The target is L-threonylcarbamoyladenylate synthase from an Erysipelotrichaceae bacterium.

Target sequence: MNKIFELAKNALNNHQIIAFPTETVFGLGIYYDDYQAYLKMNEIKRRNENKPYTLMLSSIEEITKYADVADKYWPIIKKYMPGSLTILVKCKDTIPNFINHGTGIIGIRIPSNKEALDLLKSLEKPLLVPSANKANEKPAMNDLEVKNIFGDEIAVVLPGEAKGGQPSTIIDLTDKKIELVRAGPISLKDIENCLD

Starting minibinder: DEEDEDEEFEEFYRRLRRLMRKDPKKDDEDDREESRRLDRLLEAYFRFRKARRKGRDDDGRRDLERAMRRARRFIFKDYFSEIQ

Predicted structure:
Amino acid sequence: MNKIFELAKNALNNHQIIAFPTETVFGLGIYYDDYQAYLKMNEIKRRNENKPYTLMLSSIEEITKYADVADKYWPIIKKYMPGSLTILVKCKDTIPNFINHGTGIIGIRIPSNKEALDLLKSLEKPLLVPSANKANEKPAMNDLEVKNIFGDEIAVVLPGEAKGGQPSTIIDLTDKKIELVRAGPISLKDIENCLD
Amino acid sequence: DEEDEDEEFEEFYRRLRRLMRKDPKKDDEDDREESRRLDRLLEAYFRFRKARRKGRDDDGRRDLERAMRRARRFIFKDYFSEIQ
């Protein structure tokens, strides 16, 4: 039993924001369906509400609960998730409209950082996870930096350090052809090699 | 059915314009490129409608779908730019 994960889960259940490390930067987390926490997150990040947060899952098996993904794309998912890959996918009606901004599309990632995965597996629901920064500022890389930036606005800050590095590769899987939206650690060529 | 297609396009276009409504830090060149993408999309749409009216909508439909996909990709690059 991990006491910090229990504290994080209690905070999330009380509409509060947590912070935790990923393989890139620290992220802030709220339950994906918590509109009250979503409004608070937008406020403390001081950002344009028109940009989306990532839906973070603990396993590829959860993807079909939240999104429709064409069968031909599953070899990509199986090979590169968990990892530095974000997929843009058509969301199911179970996804609240406030997180897809009326587009019907969400970004999904399964992080490879062990602490992030263990946290996500301990929770009952996925998280919405932006980077831990205020608008236009550098993201926090450790728990001390999170406290310096956000103070008491974050209820639970998991200890640790992010390693940094290139942000995830983003691919759009919503259409008949894959589109590269952002280059990242996994190349489009390698992704396309998963396809027949 | 043609009215449904036009309503679907109008909603798609309106949504793209809403997503393009912007972060003040976006520079003028980015704004011009987004405007050019919207202009190309509208041109493809009017060509599609003209071809549909003449009963020749297959090529116009494919061109419109391509223009919609390209405009979406360009705008999504900015829209999803803060994802880690």
């Amino acid at each position: 039993m991990n006491k910090i994960f229990e504290l994080a889960k209690n905070a999330l259940n009380n509409h509060q924001i947590i912070a935790f490390p990923t393989e890139t930067v620290f992220g802030l987390g709220i339950y994906y369906d918590d509109y009250q926490a979503y409004l608070k997150m937008n406020e403390i990040k001081r950002r344009n509400e028109n940009k989306p947060y990532t839906l973070m899952l603990s396993s590829i098996e959860e993807i079909t609960k939240y999104a429709d993904v064409a069968d031909k794309y599953w070899p990509i998912i199986k090979k590169y998730m968990p990892g530095s890959l974000t997929i843009l996918v058509k969301c199911k009606d179970t996804i609240p409209n406030f997180i897809n901004h009326g587009t019907g599309i969400i970004g999904i990632r399964i992080p490879s950082n062990k602490e992030a995965l263990d946290l996500l597996k301990s929770l009952e629901k996925p998280l919405l996870v932006p980077s831990a920064n205020k608008a236009n500022e550098k993201p926090a890389m450790n728990d001390l930096e999170v406290k310096n930036i956000f103070g008491d606005e974050i209820a639970v800050v998991l200890p640790g350090e992010a390693k940094g590095g290139q942000p995830s590769t983003i691919i759009d899987l919503t259409d008949k052809k894959i589109e590269l939206v952002r280059a990242g650690p996994i190349s489009l060529k390698d992704i396309e090699n998963c396809l027949d | 059915d043609e009215e449904d297609e036009d309503e679907e396009f109008e909603e798609f276009y309106r949504r793209l314009r809403r997503l393009m409504r912007k972060d003040p830090k976006k520079d003028d060149e980015d704004d011009r490129e987004e405007s050019r993408r919207l202009d190309r999309l509208l041109e493809a749409y009017f060509r599609f409608r003209k071809a549909r009216r003449k009963g020749r909508d297959d090529d116009g439909r494919r061109d419109l779908e391509r223009a919609m996909r390209r405009a979406r990709r360009f705008i999504f690059k900015d829209y999803f730019s803060e994802i880690q």

All structures and changes in binding described here are computed rather than measured.

Engagement of the target by the E82Q + I83E + Q84N variant is predicted to wane sharply. In the starting binder's tail, E82 forms a salt bridge with target R47, I83 packs against target T86 and I170, and Q84 makes backbone hydrogen bonds to target R109, S168 and R182. The variant cannot be placed reliably. Burying a charge at 83 may be costly, but no single change can be blamed. The starting design remains the current lead.

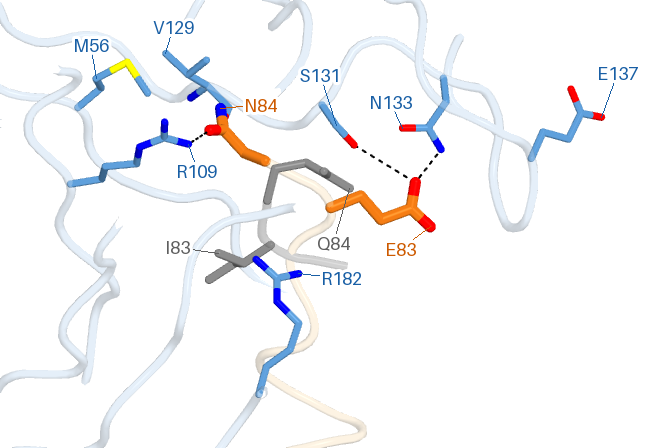
Q84N and I83E near target R109, S131 and R182, with old side chains gray, new ones orange and target residues blue. In every panel, a dashed line is a polar contact in that particular model; some don't hold up in repeat predictions, and the text doesn't count them.

The change K22A tightens the binder's predicted hold. At the end of helix 1, lysine only grazes target N48, whereas the alanine's backbone hydrogen-bonds to target N50, as does neighboring binder D23. A smaller side chain may let this segment settle closer, although binder E82 loses its salt bridge. K22A is carried forward.

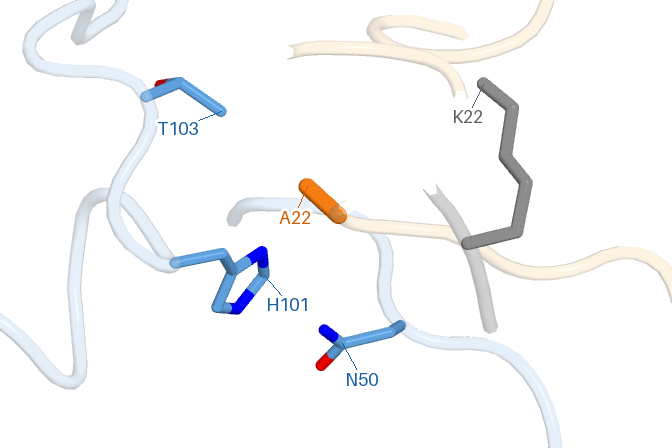
K22A near target N50, H101 and T103, with the old binder laid onto the new pose.

The bottom line on Y79L + I83A is poorer predicted binding. In helix 3, leucine still touches target P52 but lacks tyrosine's hydrogen bond to target H101 and its packing on T103. Alanine gives up isoleucine's contacts with target T54, T86 and I170, and the pose shifts. Either loss could matter, and neither change is kept.

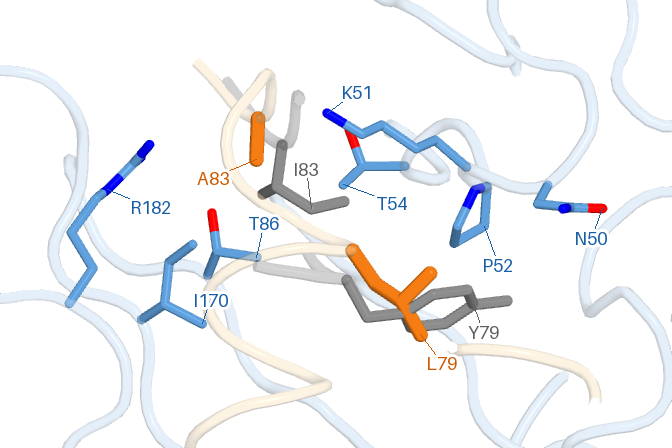
I83A and Y79L near target P52, T54, T86 and I170.

The R15L + F76L variant is predicted to be beneficial. Position 15, in helix 1, trades a salt bridge with target D175 for packing against target I105. In helix 3, L76 retains phenylalanine's contacts with target D172 and V181 and adds L88. Both leucines plausibly suit this largely hydrophobic surface, though their contributions cannot be separated. The pair joins the current lead.

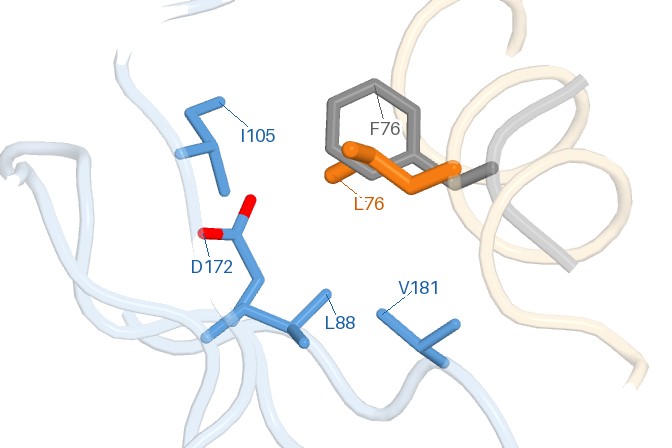
F76L among target L88, I105, D172 and V181.

If R72A + Y79W + E82Y is introduced, binding is expected to weaken greatly. The changes remove the salt bridges from binder R72 to target D172 and from binder E82 to target R47, and put a larger ring where Y79 meets target H101. No dependable pose emerges, so the cause is uncertain. The variant is dropped.

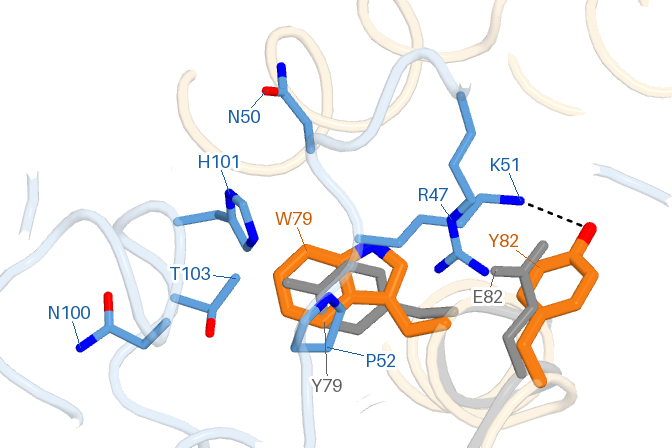
Y79W and E82Y near target R47, K51, P52 and H101.

In terms of predicted binding, R73L + Q84H is neither a gain nor a loss. Leucine in helix 3 replaces a salt bridge to target E179 with packing on the same residue. The terminal histidine adds contacts with target S131 and P167 and preserves the hydrogen bonds to S168 and R182. Those bonds use the binder's backbone, which may explain the tolerance. The current lead stands.

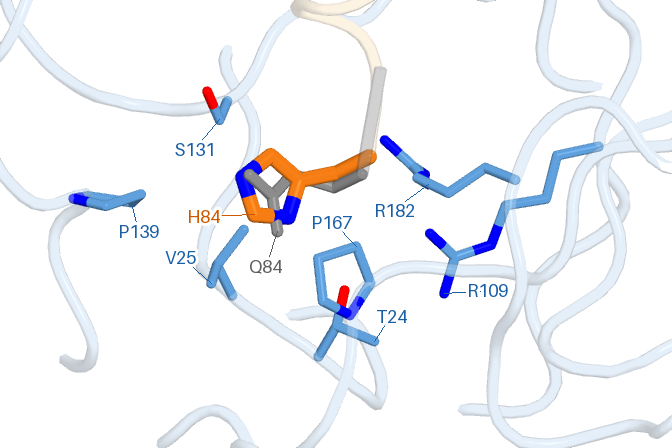
Q84H near target V25, S131, P167 and R182.

Predicted engagement by the D23L + E82G variant wanes. Both original residues are loop acids, with binder D23 pairing with target K51 and binder E82 with target R47. Their replacements scarcely reach the target. Losing both partners for this positively charged loop is a likely cause, and the acids stay.

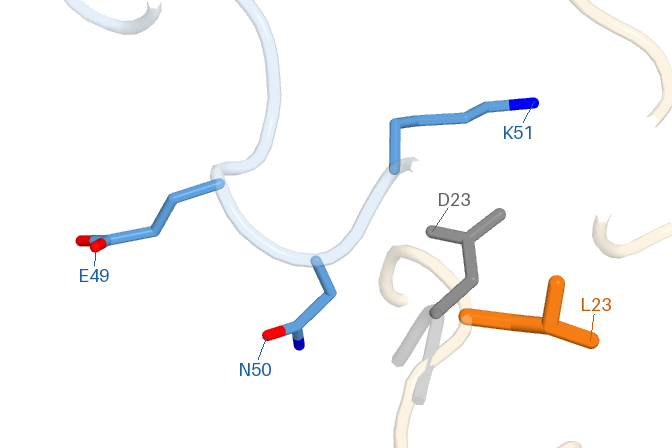
D23L beside target E49, N50 and K51.

Made alone, Y79L leaves the binder's modelled hold far looser. Tyrosine lies against target P52, H101 and T103 and hydrogen-bonds to H101, while leucine retains only P52. Binder L15 also loses touch with target I105. This variant isolates position 79 and suggests that the ring's reach, its hydroxyl or both are important. Tyrosine is retained.

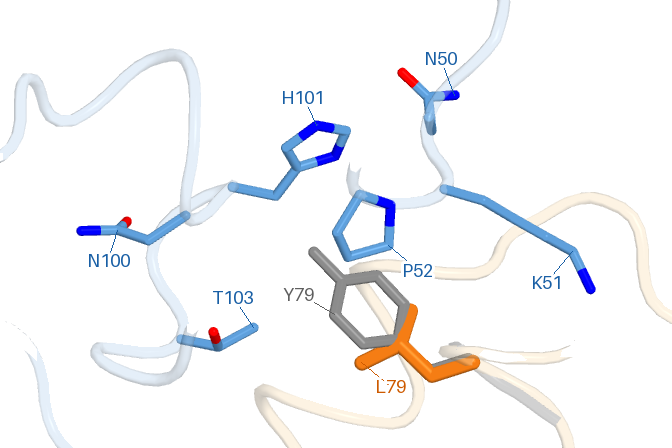
Y79L near target P52, H101 and T103.

For D4E, the bottom line is essentially unaffected binding in the prediction. Neither acid makes a lasting target contact from this position early in helix 1, so an extra methylene presumably has little to act on. The change is not adopted.

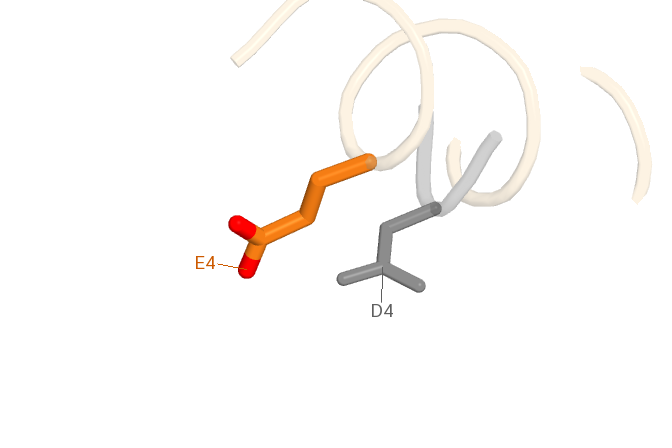
D4E, with no target residue close enough to be drawn.

The computed verdict on R72Y + R73L + K77Y is detrimental. Y72 still hydrogen-bonds to target D172, but the salt bridges from binder positions 72 and 73 to target D172 and E179 are gone. Y77 adds target R182 to the existing contact with V181, while binder I83 loses target T86. Because R73L appeared earlier in a neutral variant, suspicion falls more on the tyrosines, perhaps through the lost charge at 72. The current lead is unchanged.

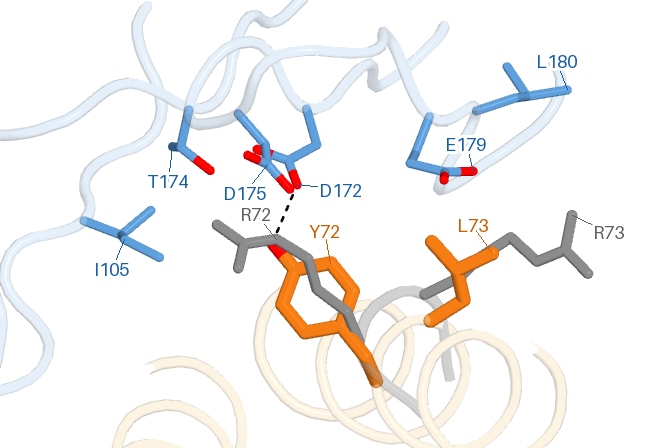
R72Y and R73L near target D172, T174, D175 and E179.

If the binder receives D23K + D78Y + I83M, binding is predicted to weaken severely. Binder D23 and D78 both form salt bridges with target K51, and neither replacement can do so. Methionine packs on target P52, T54 and G107 instead of T86 and I170. Stripping K51 of its partners and displacing the packing at 83 could each contribute. All three changes are discarded.

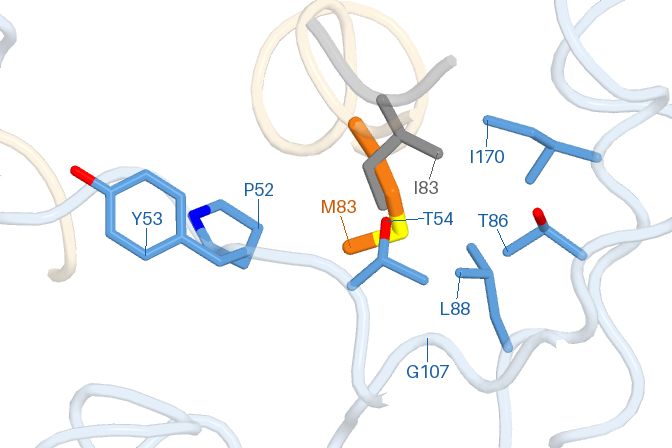
I83M among target P52, T54, T86, G107 and I170.

In predicted binding, Y79E + F80L is a large step backward. It removes adjacent aromatic rings from helix 3: Y79, which meets target H101, and F80, which rests on target P52, L88, I105 and I106. The model finds no convincing placement. Since Y79L alone was already very damaging in the prediction, this result cannot establish what F80L costs. Both rings stay.

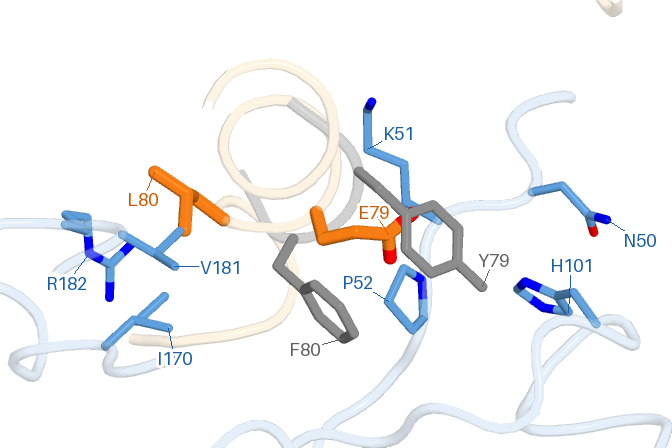
F80L and Y79E near target P52, H101 and I170, with the variant laid onto the earlier design's pose.

Engagement by the K25G + R72K + K77R variant is predicted to intensify. K72 preserves arginine's salt bridge with target D172 and hydrogen bond to T174, and adds a salt bridge with D175. R77 packs on target V181 as lysine did, while G25, in a binder loop, only brushes target N48 and E49. The added charge pairing is a plausible explanation, though no variant isolates it. All three changes enter the current lead.

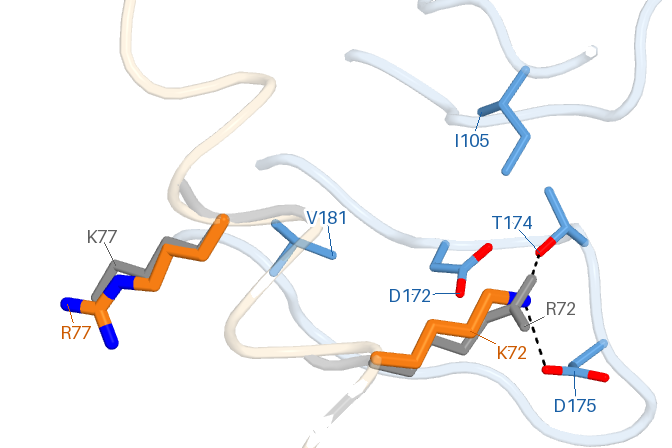
R72K and K77R near target D172, T174, D175 and V181.

With I83N, the binder's computed hold becomes looser. Asparagine keeps the backbone hydrogen bond to target R182 but loses the packing against target T86 and I170. A short polar side chain appears to be a poor substitute for isoleucine here, and it is not kept.

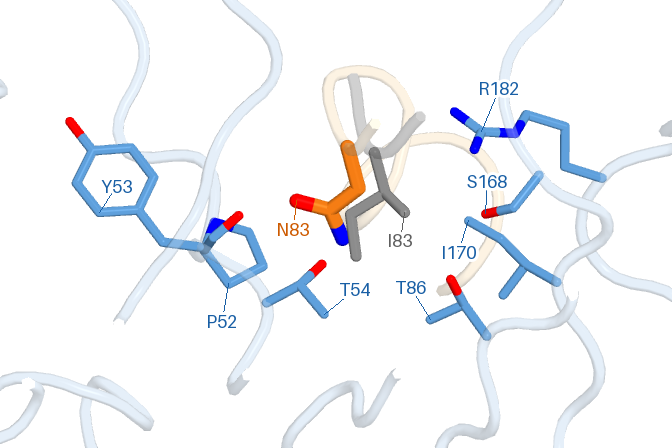
I83N near target T54, T86, I170 and R182.

S81G comes out with predicted binding about the same. This serine in the binder's tail makes only glancing contact with target K51 and R182. Glycine gains a backbone hydrogen bond to R182, while binder I83 loses contact with target T86. Such small shifts may offset each other, and the current lead stands.

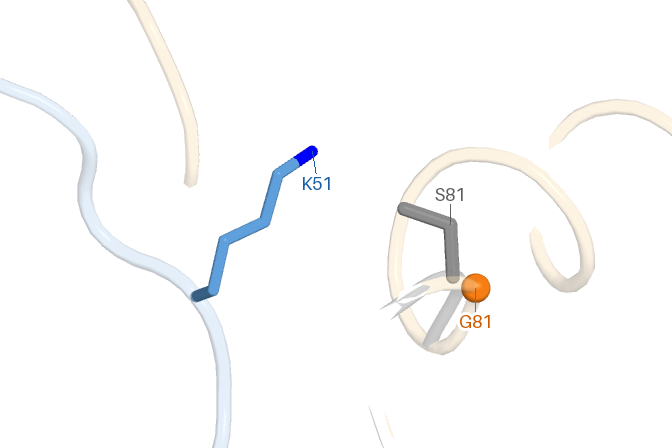
S81G beside target K51.

The best design overall carries R15L + K22A + K25G + R72K + F76L + K77R. It is predicted to bind far better than the start, with a confidently modelled interface.

Final sequence: DEEDEDEEFEEFYRLLRRLMRADPGKDDEDDREESRRLDRLLEAYFRFRKARRKGRDDDGRRDLERAMRRAKRFILRDYFSEIQ

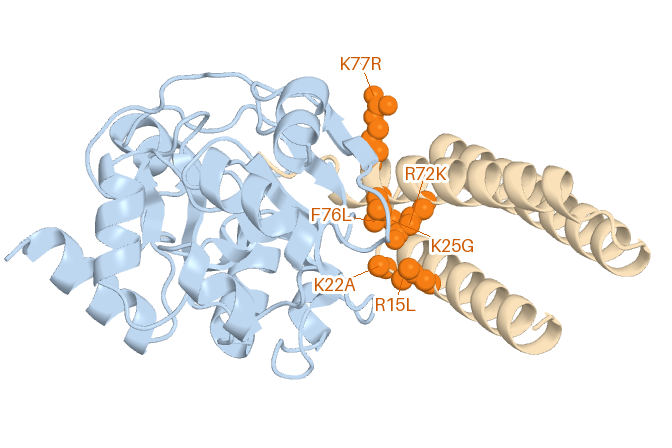
The final complex, with the target pale blue, the binder pale orange and side chains that differ from the start as orange spheres.

Against this target, the predictions favor a hydrophobic center flanked by complementary charges, supplied mostly by the binder's third helix and tail. The clearest preferences are tyrosine at binder position 79, reaching target P52, H101 and T103, and isoleucine at 83, against target T86 and I170. Binder L15, L19, L76 and F80 together cover the surface around target L88 and I105, although none was tested alone. In helix 1, alanine is favored over lysine at 22, beside target N50.

At the edges, the favored designs offer acids at binder positions 23, 78 and 82 to target K51 and R47, and a positive residue at 72 to target D172 and D175. These preferences rest on combined changes. Position 84 binds largely through its backbone and appears to accept glutamine or histidine, while the changes tried at 4 and 81 make little predicted difference. The predictions argue against giving up the tyrosine at 79, putting a small or polar residue at 83, and removing the charges that pair with the target's own.